# Design review: a minibinder against a DUF433 domain-containing protein

The target is a DUF433 domain-containing protein, and the sequence used here may represent a single domain. Its binding site is mostly helical, combining an arginine pair, a hydrophobic patch around a tryptophan, and a stretch of helix near the C-terminus.

Target sequence: MITRSPDIRGGRPRIAGTGVTVRRIVGWYKMGLSPEEIAEEIGHLTLAQVYAALAYYHANRDEIEQDMAQEDEAAEQLEQSHGHSR

Starting binder, 94 residues: SRYLELILRSPLFIRYVDIYFGNGSDYVREIERGKSPEEVERKLLSLAEKASSELIDKIMDVIEGVIRKSGLSSSDRRRAISLSFKLREIMHRR

Here is the predicted structure of the unmutated complex.
């Protein structure tokens, strides 16, 4: 139900058969949406898929939180820098 | 429309649009010319219709950061979340 593919979302864990990452589900959950609200708003997700993503998050908290923190750090560096990078 | 201003003025938003389209500042200026919050949102969604799924995903990251960091009113917070779902809908249609 949760899978990784190197060329999809940078290899981040996602719900198999969709482009929805665990990170995205966690983001909406932390914004205050219930799993049921997330499944209803994302019409092609089942409640089971949403809970699987949240379960993956809790089983892999360090990985997911570290990935989110790295994204935040990179974003802060882009906000502070001027000119081209890459 | 405070959430829209925070999104459009985000250096990350401007940078991501520039990376994927070129001339990110020109795109932002056109969106900001909307005469109402509804027109500004419509222009932002029109940009998203042309954007790759990767760019849309980055825009959703900007929205999440605005919600987390900015102390929005309850109504602005709900509007920002709704915008994130509208962006996801555009990605799903592809």
């Amino acid at each position: 139900m949760i899978t990784r593919s190197p060329d999809i979302r940078g290899g981040r864990p996602r719900i198999a058969g969709t482009g929805v990452t665990v990170r995205r589900i966690v983001g909406w959950y932390k914004m205050g949406l219930s799993p049921e609200e997330i499944a209803e708003e994302i019409g092609h997700l089942t409640l089971a898929q949403v809970y699987a993503a949240l379960a993956y998050y809790h089983a892999n908290r360090d990985e997911i939180e570290q990935d989110m923190a790295q994204e935040d750090e990179a974003a802060e560096q882009l906000e502070q820098s001027h000119g081209h990078s890459r | 429309s405070r959430y829209l201003e925070l999104i459009l003025r985000s250096p990350l938003f401007i940078r991501y649009v520039d990376i994927y389209f070129g001339n990110g500042s020109d795109y932002v200026r056109e969106i900001e010319r909307g005469k109402s919050p509804e027109e500004v949102e419509r222009k932002l969604l029109s940009l998203a219709e042309k954007a790759s799924s990767e760019l849309i995903d980055k825009i959703m990251d900007v929205i999440e950061g605005v919600i987390r960091k900015s102390g929005l009113s309850s109504s602005d917070r709900r509007r920002a979340i709704s915008l994130s779902f509208k962006l996801r809908e555009i990605m799903h249609r592809r």

The binder's helix 2 rests against target Ala75, Leu78 and Glu79. Its helix 5 presents Asp57, Asp61 and Glu64 to the target's arginine pair, Arg23 and Arg24. Its helix 6 covers the patch formed by target Val20, Trp28, Met31, Leu33 and Ile42.

Every structure and effect on binding described here is a computational prediction, not a measurement. Each mutant is built on and compared with the working design, the best design up to that point.

## The arginine pair and the Val20 end of the patch

Modeling suggests that, with Leu12Asn and Glu64Tyr, the binder loses affinity for the target. In the starting binder, Leu12 lies against target Ala75, Leu78 and Glu79, while Glu64 forms salt bridges with the arginine pair and touches target Met31. The mutant cannot be placed reliably, so its contacts are unknown. Losing either the hydrophobic side chain or the charge could be responsible.

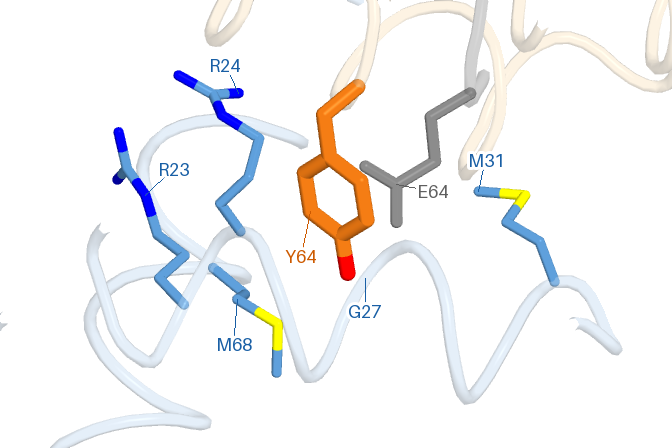
Binder Glu64Tyr, with the old side chain in gray, the new one in orange, and target Arg23, Arg24, Gly27, Met31 and Met68 in blue. Each close-up shows one of several predicted models, with close polar atoms joined by dashes; some don't hold up in repeat predictions, and the text doesn't count them.

Arg88Leu, on this prediction, would make binding much stronger. Binder Arg88 lies across target Val20, Trp28 and Ile42 and hydrogen-bonds to His44; leucine sits against the same residues without the hydrogen bond. This largely nonpolar surface probably prefers a shorter, uncharged side chain. Elsewhere, binder Glu54 gains a salt bridge and a backbone hydrogen bond with target Arg9, while binder Met60 and Glu64 lose their interactions with target Arg24 and Arg23, respectively. This mutant becomes the working design.

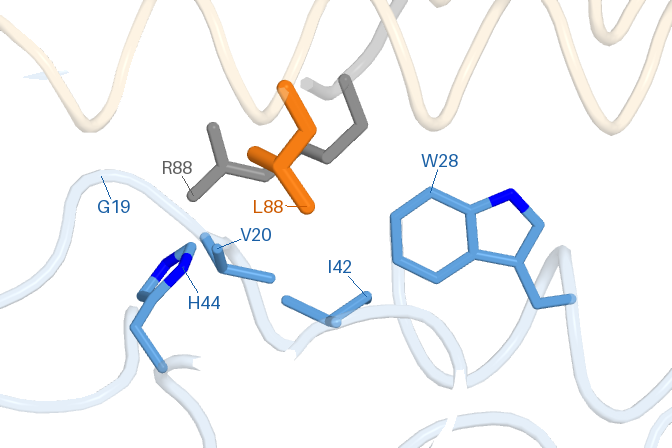
Binder Arg88Leu beside target Val20, Trp28, Ile42 and His44.

According to the structural model, Glu64Leu decreases binding to the target. Leucine still reaches target Arg24 and Met31, but cannot make the glutamate's salt bridge to Arg24. Nonpolar contact seems a poor substitute for the charge pair, and the binder keeps Glu64.

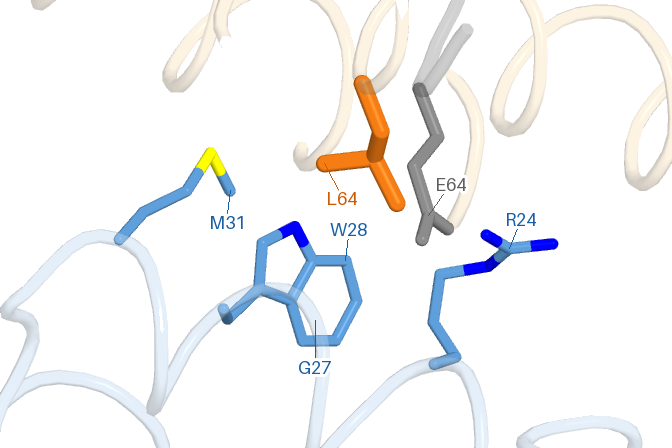
Binder Glu64Leu beside target Arg24, Gly27, Trp28 and Met31.

The binder with Asp57Lys and Met60Glu is predicted to be a far weaker hit than the working design. Binder Asp57 forms salt bridges with target Arg9 and Arg24, plus a backbone hydrogen bond to Arg24, which binder Met60 only grazes. No dependable arrangement emerges for the mutant. A lysine between these arginines would plausibly be repelled, although its effect cannot be separated from that of Met60Glu.

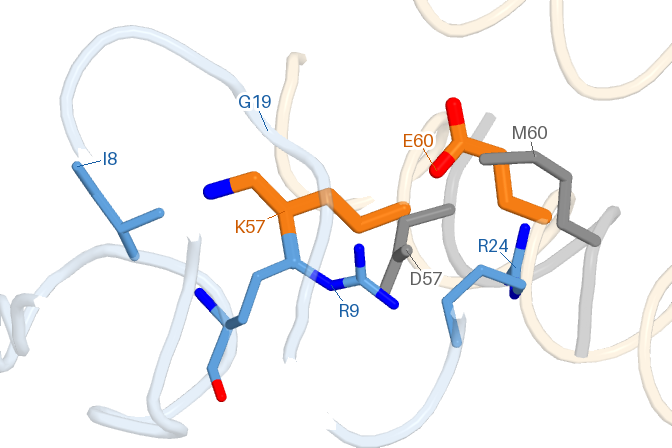
Binder Asp57Lys and Met60Glu near target Ile8, Arg9, Gly19 and Arg24.

With Ile14Glu and Leu88Gln, modeling suggests that the binder gains affinity. Binder Ile14 has no consistent partner, and the new glutamate only brushes target His82. Gln88 keeps the leucine's contacts with target Val20, Trp28 and Ile42 but gives up His44. Binder Tyr16 now meets target Leu78 and binder Met60 settles against target Arg24 and Trp28, while binder Glu54 lets go of target Arg9. The gain may come from this redistributed packing, but neither mutation can be credited alone. Both are carried into the working design.

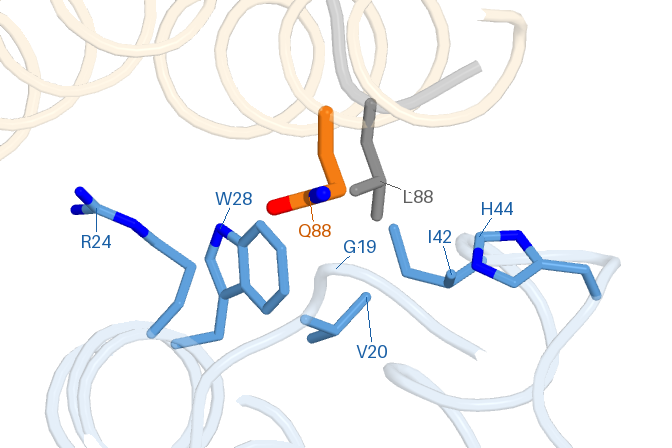
Binder Leu88Gln among target Val20, Arg24, Trp28, Ile42 and His44.

## The Trp28 patch and its charged border

Asp61Glu with Phe85Trp would, on this prediction, make binding much weaker. Binder Asp61 pairs with target Arg23 and Arg24 while sitting close to the like charge of target Glu71. Binder Phe85 nestles among target Trp28, Leu33, Glu41 and Ile42. Both mutations preserve chemical character but add bulk, so crowding is a possible cause, though the mutant's placement is too uncertain to show it.

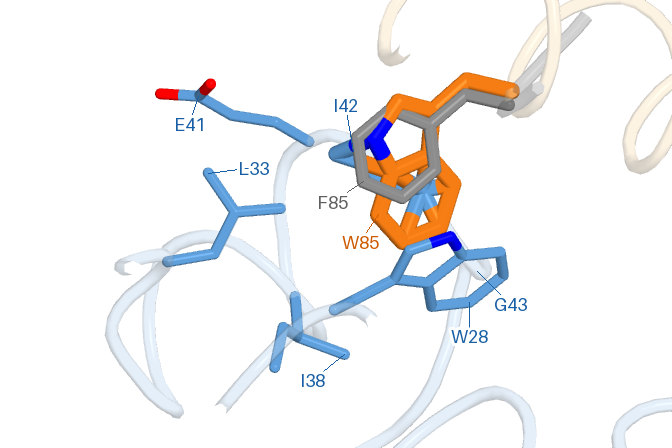
Binder Phe85Trp with target Trp28, Leu33, Ile38, Glu41 and Ile42.

According to the model, Asp61Glu with Phe85Lys sharply decreases binding, and again the complex is too uncertain to read. Lysine would put a charge where the phenyl ring meets mostly hydrophobic target residues. The longer acid at binder position 61 might also fit poorly between the arginine pair and target Glu71, but it is not tested alone.

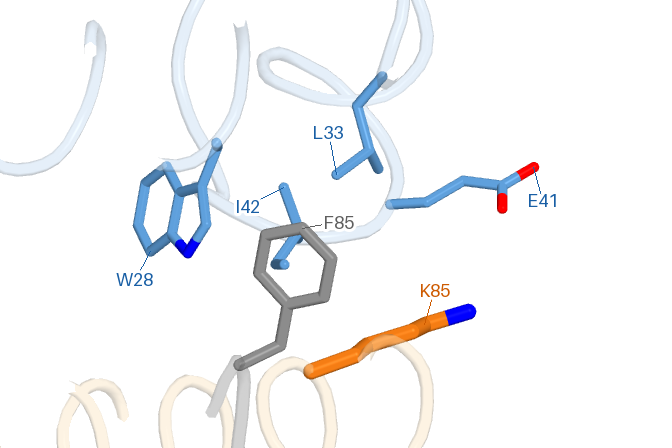
Binder Phe85Lys with target Trp28, Leu33, Glu41 and Ile42.

The binder with Ile81Arg and His92Arg is a much weaker predicted hit than the working design. The arginines keep their predecessors' partners: target Met31 and Leu33 for position 81, and target His44 for position 92. Binder Arg77 loses its hydrogen bond to the backbone of target Met31, while binder Lys58 gains a salt bridge to target Glu71. Placing a charge against methionine and leucine is a likely cost, though either mutation may contribute.

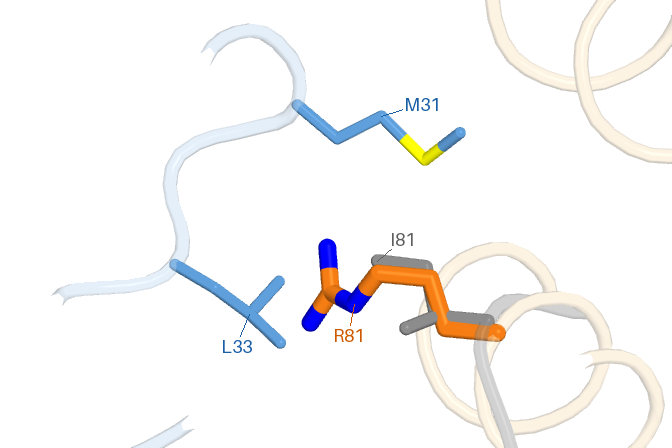
Binder Ile81Arg next to target Met31 and Leu33.

Modeling suggests that, with Glu64Tyr alone, the binder loses affinity. The ring lies against target Gly27, Met31 and Met68, but the salt bridges to the arginine pair are gone. Binder Leu12 and Tyr16 also lose contact with target Glu79 and Leu78, respectively. Taken with Glu64Leu, this suggests that charge matters more than nonpolar surface at position 64.

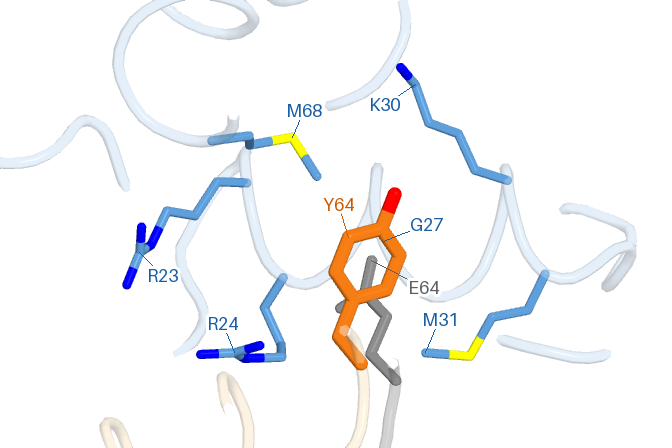
Binder Glu64Tyr near target Arg23, Arg24, Gly27, Lys30, Met31 and Met68.

On this prediction, Phe85Gln with His92Phe would make binding far weaker. Of the phenyl ring's target partners, Gln85 retains only Ile42, and Phe92 meets target Thr18 instead of His44. Binder Met60, Glu64 and Ile81 also lose interactions with target Trp28, Arg23 and Met31, respectively. Poorer coverage of the hydrophobic patch is a reasonable explanation, although the mutations' separate effects are unknown.

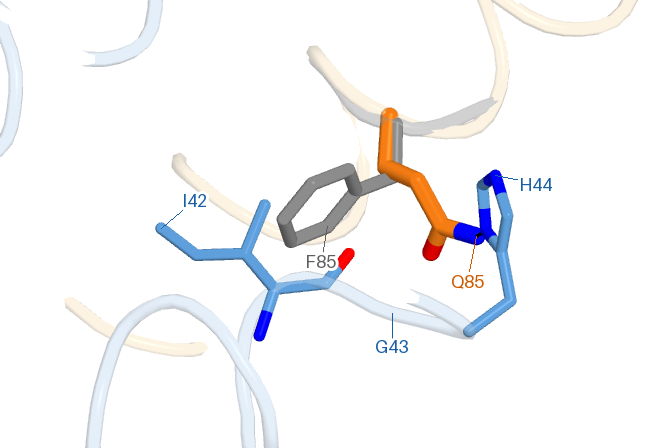
Binder Phe85Gln near target Ile42, Gly43 and His44, with the old binder superimposed on the new pose.

According to the structural model, Phe85Trp by itself decreases binding. The indole touches the same target residues as the phenyl ring, yet binder Ile81 leaves target Leu33, binder Ser84 loses its hydrogen bond to target Trp28, and binder Glu64 no longer pairs with target Arg23. The larger ring appears to disturb its neighbors, and a new salt bridge from binder Lys58 to target Glu71 does not compensate. The predicted loss is smaller than when Asp61Glu accompanies it, suggesting that the longer acid carries its own cost.

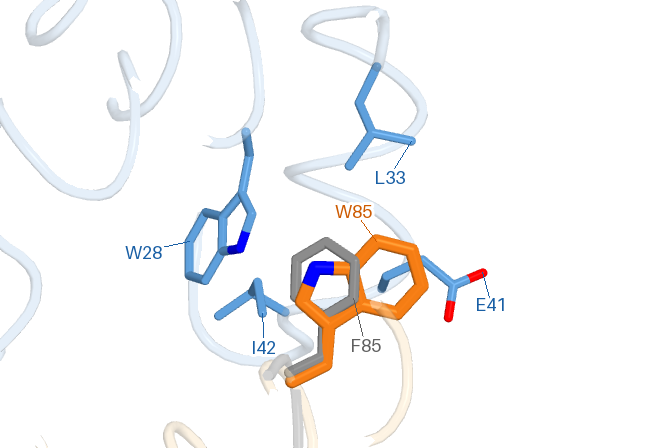
Binder Phe85Trp beside target Trp28, Leu33, Glu41 and Ile42.

The binder with Gln88Phe is expected to be a weaker hit than the working design. Both side chains rest on target Val20, Trp28 and Ile42, so the contacts do not explain the difference. Greater hydrophobicity alone is apparently not enough here, and Gln88 stays.

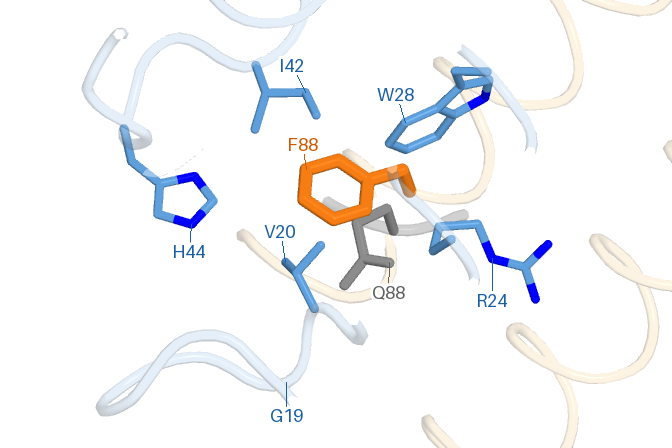
Binder Gln88Phe among target Val20, Arg24, Trp28, Ile42 and His44.

## The target's C-terminal helix and the face of binder helix 6

Modeling suggests that, with Leu12Phe and Arg77Met, the binder loses a great deal of affinity. Phe12 keeps target Ala75 and Leu78 but trades Glu79 for Ala74, and binder Pro11, Arg15 and Tyr16 lose their hold on the same helix. Met77 lacks the arginine's hydrogen bond to the backbone of target Met31 and finds no lasting partner. Either disruption could matter.

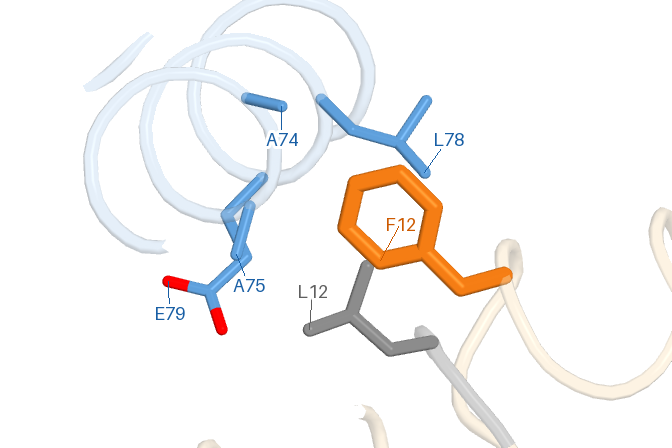
Binder Leu12Phe against target Ala74, Ala75, Leu78 and Glu79.

Leu12Phe alone would, on this prediction, make binding much weaker. The ring touches target Ala75 and Glu76, giving up the leucine's contacts with Leu78 and Glu79. The binder shifts on the target, and its Gln88 loses target Ile42. This mutation thus suffices for a large predicted loss, probably because the ring fits poorly against the helix. The effect of Arg77Met remains unresolved.

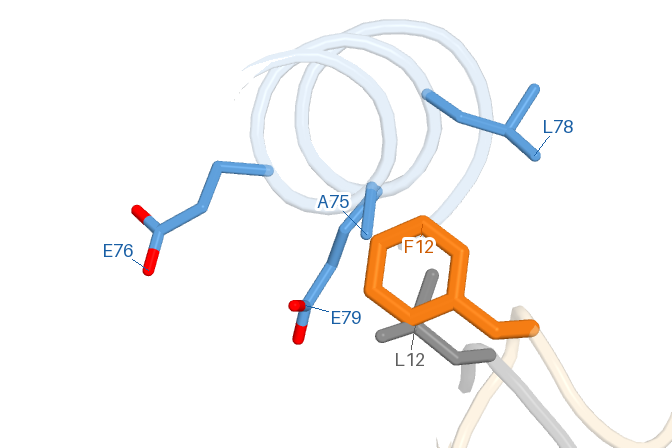
Binder Leu12Phe against target Ala75, Glu76, Leu78 and Glu79.

According to the model, Leu12Met with Ser84Trp greatly decreases binding. The pair replaces both the leucine on the target's C-terminal helix and the serine that hydrogen-bonds to target Trp28, and it yields no trustworthy binding geometry. Tryptophan may be too large for the serine's space, or methionine may fit less well than leucine.

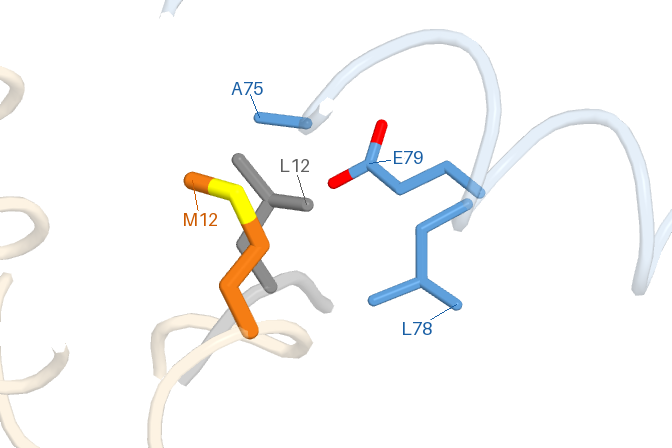
Binder Leu12Met beside target Ala75, Leu78 and Glu79.

The binder with Phe85Leu is computed to be a weaker hit than the working design. Leucine still reaches target Trp28, Leu33, Glu41 and Ile42, and the only lost contact is a distant one, between binder Pro11 and target Glu79. The local contacts explain little, but since tryptophan also falls short, a phenyl ring may best match this patch in size and shape.

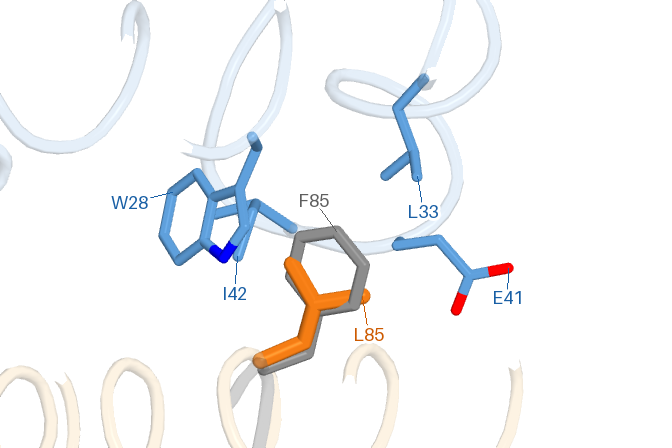
Binder Phe85Leu beside target Trp28, Leu33, Glu41 and Ile42.

## The interface as a whole

The best design overall comes from the Ile14Glu and Leu88Gln mutant, and differs from the start by Ile14Glu and Arg88Gln. It is predicted to bind far better than the starting binder, and its interface is modeled with confidence.

Final sequence: SRYLELILRSPLFERYVDIYFGNGSDYVREIERGKSPEEVERKLLSLAEKASSELIDKIMDVIEGVIRKSGLSSSDRRRAISLSFKLQEIMHRR

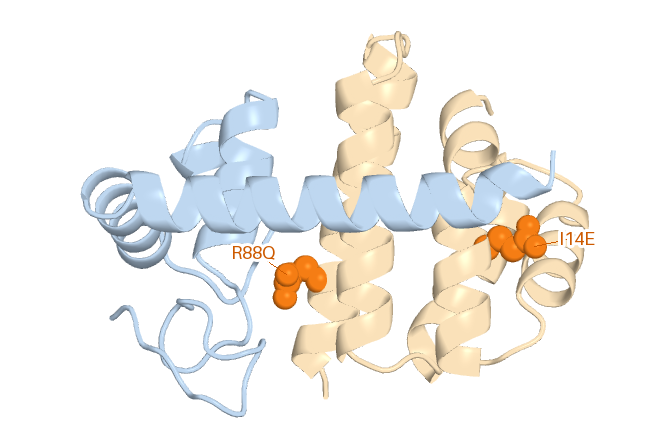
The final complex, with the target in pale blue, the binder in pale orange, and side chains that differ from the start as orange spheres.

Opposite target Arg9, Arg23 and Arg24, the predictions favor an acidic binder face made of Asp57, Asp61 and Glu64. The evidence is clearest at position 64, while the other two are changed only in pairs. Over the target's hydrophobic patch, they favor phenylalanine at binder position 85 and a medium-sized, uncharged residue at 88, either leucine or, alongside Glu14, glutamine. Against the C-terminal helix, they favor binder Leu12. Keeping binder Met60, Arg77, Ile81, Ser84 and His92 is a sensible default, although none is varied alone.

The predictions argue against a hydrophobic residue at binder position 64, phenylalanine at 12, arginine or phenylalanine at 88, and a larger or smaller side chain at 85. With less certainty, they also discourage positive charge at 57 or 81, a longer acid at 61, and bulk at 84.